# Mutating a minibinder against RimM

The target is the 16S rRNA processing protein RimM from Bacillota.

Target sequence: MSLQILRPVTIKARVTESLKARLTAELNAAIKQLDDEMAELESQVKRAQLTATISPQQQLQLHQLVEQERAVRAEKKAQLQEEIRRVQALPLGAEVVQGTIQATATVKVGDSLDALMTAEIVVEDGKVIEIRGEV

Starting minibinder sequence: SLSPATQAAARFLAGEVARLHGESSPEAFERAKRQLQERARRDGKLTAEDLERLFGIPPRQARFLVRFAEVAFLN

The two are predicted to dock like this:
Amino acid sequence: MSLQILRPVTIKARVTESLKARLTAELNAAIKQLDDEMAELESQVKRAQLTATISPQQQLQLHQLVEQERAVRAEKKAQLQEEIRRVQALPLGAEVVQGTIQATATVKVGDSLDALMTAEIVVEDGKVIEIRGEV
Amino acid sequence: SLSPATQAAARFLAGEVARLHGESSPEAFERAKRQLQERARRDGKLTAEDLERLFGIPPRQARFLVRFAEVAFLN
């Protein structure tokens, strides 16, 4: 008799110019969001500073808060910029891991457990182009 | 009753909320201010959760605005 199980299936994307363009656009949008957030923070600080009620000691504390937010975003931005470079350098036709899903499989006596646990799906521009391993 | 410092913080936060929503009308400002003052009166303080729940401000931005208001207006 057979048994139904859930096992991981790796999703891989084959690199195309279209994939590179889409990934790059998504990364640039994330960078723009970080820049927009920082610009808004700076505007909020400037508006508060136009009031004469903020002491020099409070001004130093506020500067430190803003610089902390800037440093966090600068680090995230640098990571995104490096990721853009990695995406642009990918060879066309290379495969990149996109994640995993859980899928059913039928197990019976004699099956290769390794083959069941190493299944992969390759996608290209939104379409499944290859399935590897035991299904 | 709210302390003058808490009222000033609520006014600042209401102004920033209205600006973030693209609303410059006095009515939008007064609405935001009244909501924040009611929460502060009920809870004794203004929190980042108030900004998130009442106005949909993203969590990190809400935390920054509240911390900023604490430094600028609250001792």

Nothing here rests on a binding experiment: every structure and outcome is a prediction.

1. What does R19Q do in the binder's first helix? It is predicted to be harmful, so the starting sequence remains the working design. R19 rests against the target's R47, although both are positively charged. Glutamine removes that repulsion, yet the variant cannot be placed reliably on the target, and the contacts do not explain why.

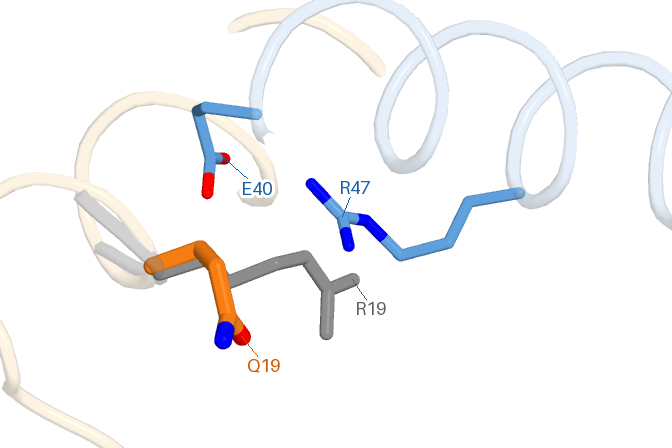
R19Q near the target's E40 and R47, with the old side chain in gray, the new one in orange and target residues in blue. Only one of the repeated predictions is pictured each time, with dashes for its possible hydrogen bonds; only those that persist from model to model count as bonds in the text.

2. How does R19V fare at the same position? This mutation is also predicted to be harmful and is dropped. Valine offers the target's R47 a small hydrophobic surface, but no dependable binding arrangement emerges. One possible cost is that valine branches close to the backbone, which suits helices poorly.

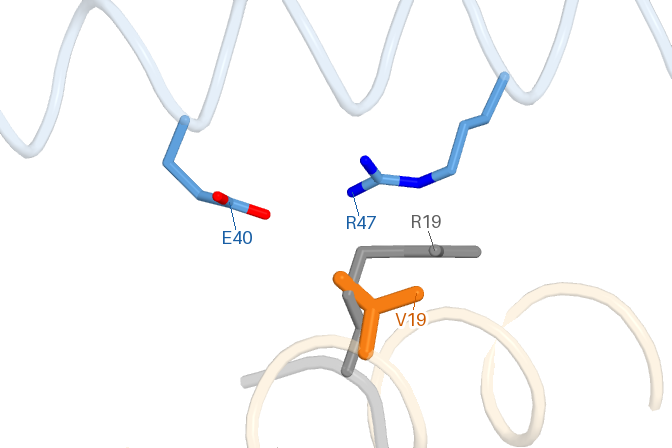
R19V beside the target's E40 and R47.

3. What happens with F68W, in the binder's fourth helix? The prediction is harmful, and F68 stays. Its ring lies against the target's V45, A48 and L62, a hydrophobic patch spanning two helices. With tryptophan the binder's placement becomes uncertain, suggesting that the patch has little room for a larger side chain.

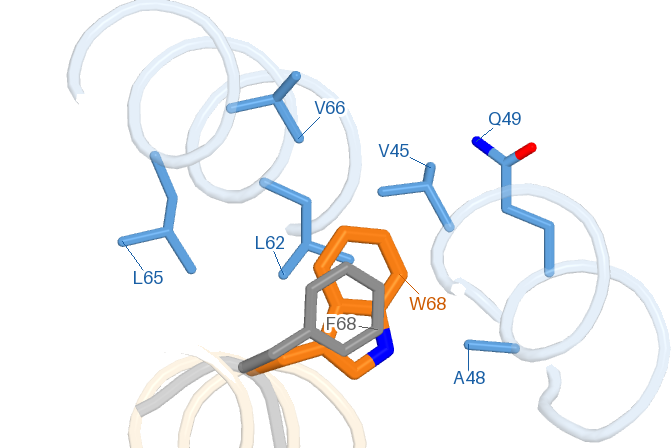
F68W with the target's V45, A48, Q49, L62, L65 and V66.

4. What comes of E16D, which shortens an acidic side chain in the binder's first helix? It is predicted to be harmful and is left behind. E16 touches the target's Q44 and forms a salt bridge with its R47, despite the negatively charged E40 nearby. The variant has no trustworthy pose, but a reasonable inference is that aspartate keeps the charge while lacking the reach.

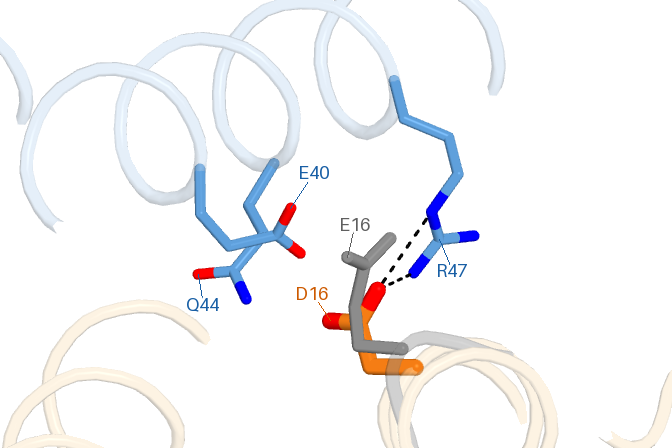
E16D facing the target's E40, Q44 and R47.

5. How does the binder respond to R19N? This step is predicted to be harmless, but offers no clear gain, so the working design keeps R19. Asparagine only grazes the target's R47, so close packing there appears dispensable. Why it is tolerated when the similar glutamine is not remains unexplained.

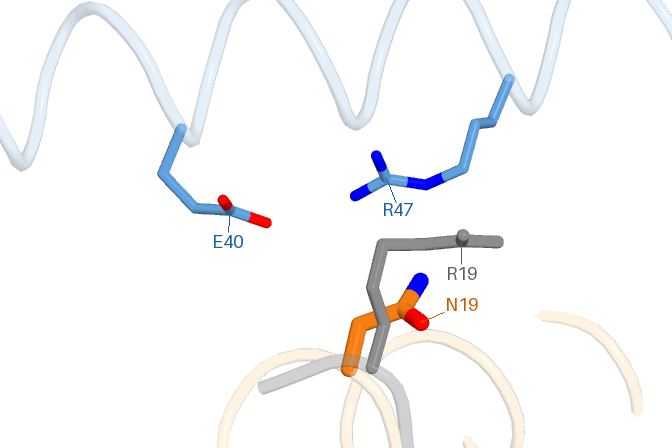
R19N alongside the target's E40 and R47.

6. What about R60E, a charge reversal in the binder's fourth helix? It is predicted to be very harmful and is discarded. R60 makes a salt bridge with the target's E69, leans on V72 and sits near the positive R73. Glutamate could in principle pair with R73, but the modelled binder finds no convincing position. Turning attraction to E69 into repulsion probably outweighs any such benefit.

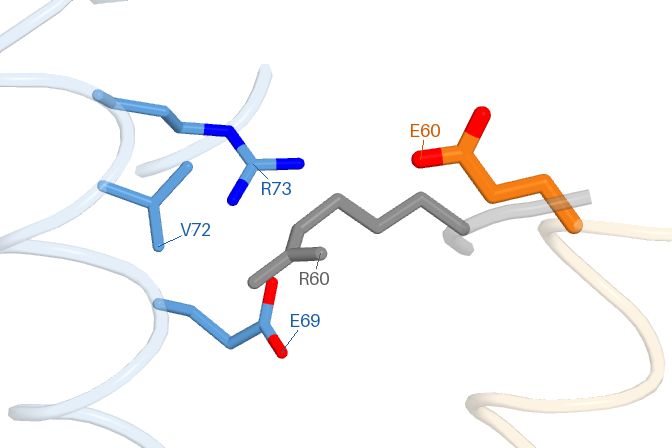
R60E with the target's E69, V72 and R73.

7. Does L20I, an exchange of isomers in the binder's first helix, make a difference? It does, with a harmful predicted effect, and leucine is retained. L20 packs against the target's E40, whose side chain has a nonpolar stretch below its charge. Isoleucine leaves the pose unresolved, which hints that shape matters here as well as hydrophobicity.

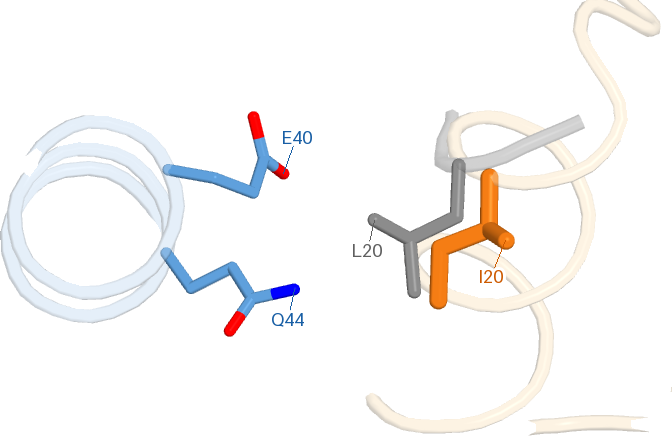
L20I near the target's E40 and Q44.

8. What follows from making the binder's position 16 hydrophobic with E16L? The mutation is predicted to be very harmful, so E16 remains. Leucine avoids repelling the target's E40 but cannot form the salt bridge to R47, and the complex is no longer well defined. Since aspartate does less damage, the negative charge seems to be an important part of what E16 supplies.

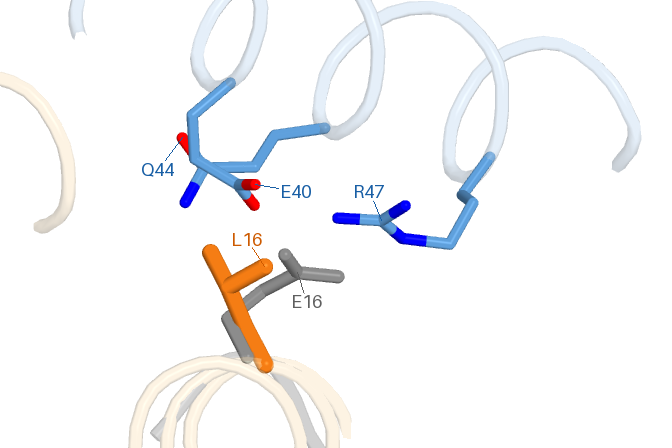
E16L, laid onto the working design's pose, with the target's E40, Q44 and R47.

9. Where does R60S leave the binder? It is predicted to be harmful and is not kept. Serine is too short and too neutral to replace arginine's contacts with the target's E69 and V72, and the variant's position is uncertain. The penalty is smaller than for R60E, consistent with losing an attraction without adding a repulsion.

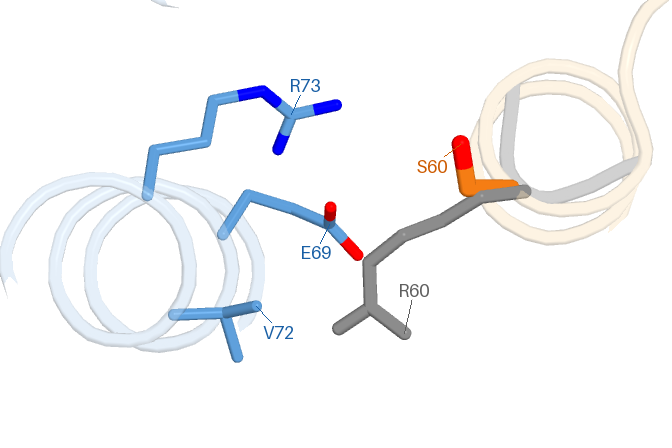
R60S beside the target's E69, V72 and R73.

10. What is the effect of R67E, also in the binder's fourth helix? This reversal is predicted to be harmless, though without a clear advantage, and R67 stays. Both arginine and glutamate lie against the target's L65. That contact probably uses the carbon stem of either side chain, leaving the charge at the tip largely irrelevant.

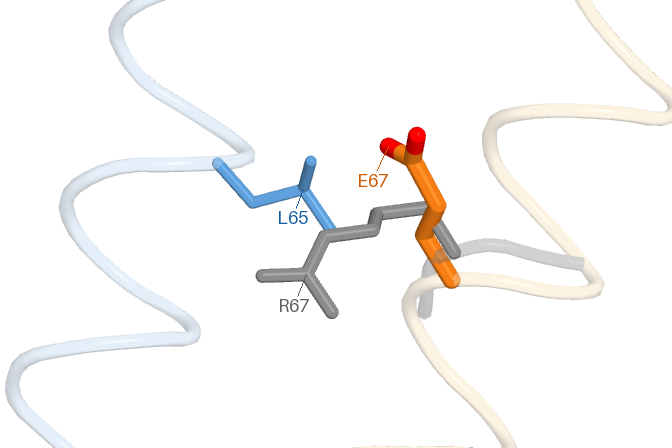
R67E next to the target's L65.

11. How does V71I play out, further along the same binder helix? It is predicted to be helpful and enters the working design. Like valine, isoleucine contacts the target's Q58, Q61 and L62, with a backbone hydrogen bond to Q58. The binder's F68 also gains contact with the target's L65. The extra carbon may let this part of the helix fit more snugly.

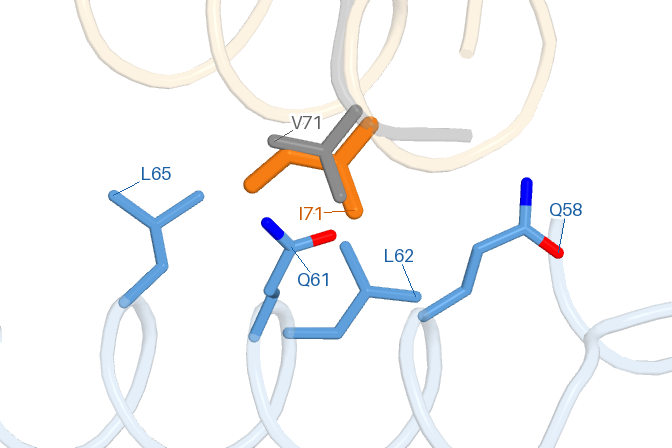
V71I among the target's Q58, Q61, L62 and L65.

12. What does an aromatic ring do there, with I71F? The predicted effect is very harmful, and the working design keeps I71. Where isoleucine sits against the target's Q58, Q61 and L62, phenylalanine yields no reliable arrangement. Its broad, rigid ring is probably too much for a site that accepts valine and isoleucine.

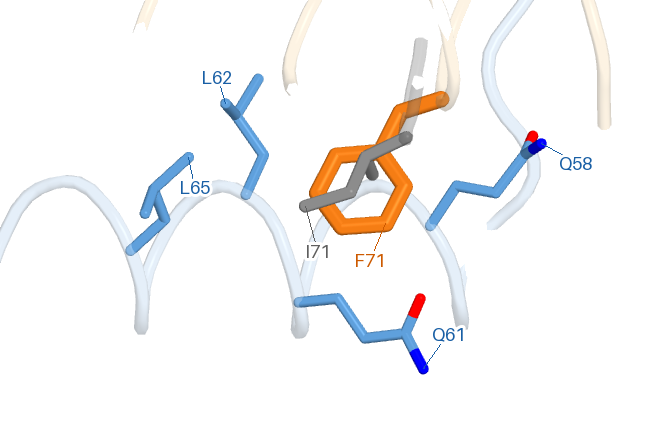
I71F with the target's Q58, Q61, L62 and L65.

13. Does A5S matter, early in the binder's first helix? It is predicted to be neutral and is not carried forward. Neither alanine nor serine makes lasting contact with the target, so the added hydroxyl presumably has little influence on the interface.

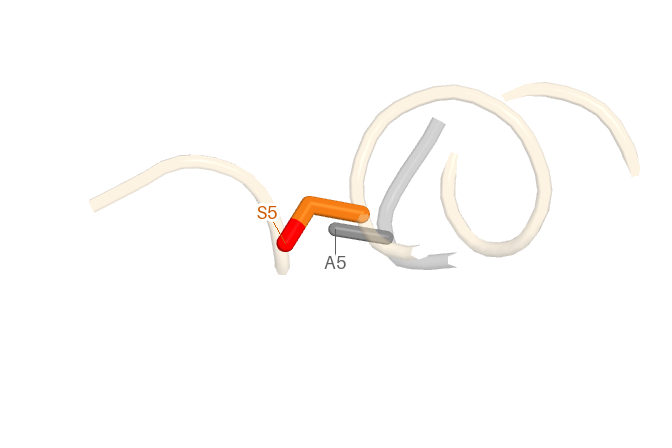
A5S, with no target residue close enough to be drawn.

14. What happens when the binder's own L65, in its fourth helix, is mutated by L65M? This step is predicted to be helpful, and M65 joins I71 in the working design. Both side chains only brush the target's Q44, and the differences appear elsewhere. The binder's F12 gains contact with the target's R47, while the binder's F68 trades the target's L65 for Q44. Flexible methionine may act indirectly, letting other side chains settle differently.

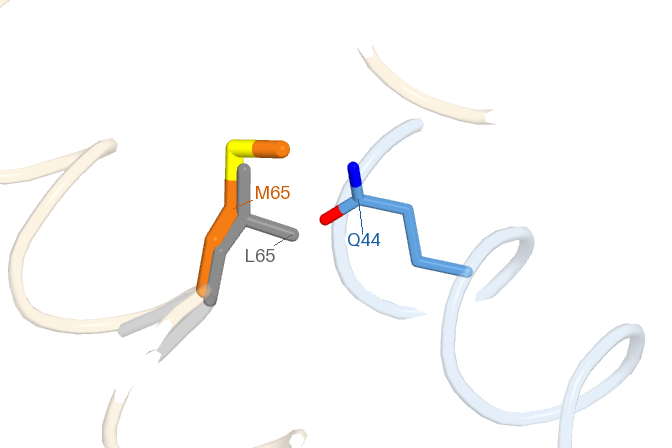
The binder's L65M near the target's Q44.

15. How does L20S fare in the binder's first helix? It is predicted to be harmful, so L20 is kept. The small, polar serine loses leucine's contact with the target's E40 and finds no steady replacement. The previous step's shifts also reverse: the binder's F12 leaves the target's R47, and F68 exchanges the target's Q44 for L65 again. Leucine may therefore help position the wider interface.

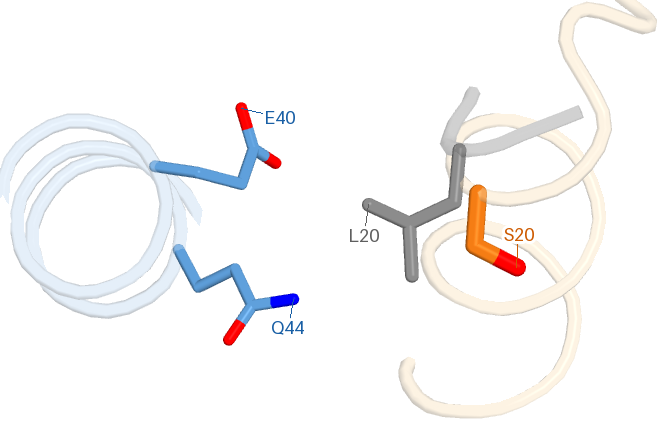
L20S beside the target's E40 and Q44.

16. What comes of F68L, which removes a ring from the binder's fourth helix? It is predicted to be very helpful and is adopted. Leucine keeps phenylalanine's contacts with the target's Q44, V45 and A48 but gives up L62, so the contacts alone do not explain the large gain. Together with the tryptophan result, it suggests that a smaller hydrophobic side chain seats more comfortably here, although leucine is tried only with M65 and I71 present.

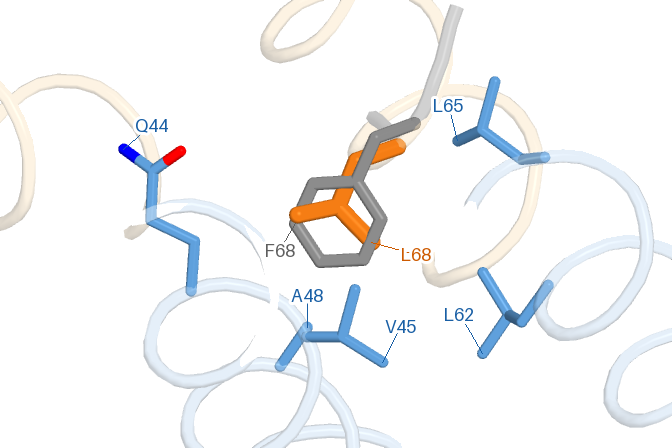
F68L with the target's Q44, V45, A48, L62 and L65.

The best design of the series combines L65M, F68L and V71I. It ranks far above the start, and its interface is predicted with confidence.

Final sequence: SLSPATQAAARFLAGEVARLHGESSPEAFERAKRQLQERARRDGKLTAEDLERLFGIPPRQARFMVRLAEIAFLN

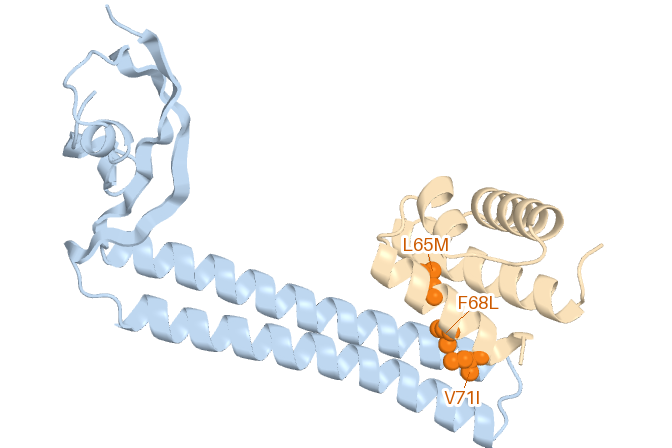
The final complex, with the target in pale blue, the binder in pale orange and the side chains that differ from the start as orange spheres.

Against RimM, the predictions favor a binder helix carrying hydrophobic side chains of well-matched size. Leucine is preferred at binder position 68, against the target's Q44, V45 and A48, and isoleucine at 71, against the target's Q58, Q61, L62 and L65. Methionine is favored at binder position 65, apparently for indirect reasons. The binder's phenylalanines add further packing, though none of these is varied: F12 meets the target's R47 and A48, F64 its L41, L65 and E69, and F73 its T51 and A52.

Around that surface, the predictions favor long, charged side chains that form salt bridges: the binder's E16 with the target's R47, and the binder's R60 with the target's E69. They also favor leucine at binder position 20, beside the target's E40. Binder position 67 accepts arginine or glutamate, and 19 accepts arginine or asparagine. The binder changes they argue against are aromatic bulk at 68 or 71, shortening or removing the acid at 16, losing or reversing the charge at 60, isoleucine or serine at 20, and glutamine or valine at 19.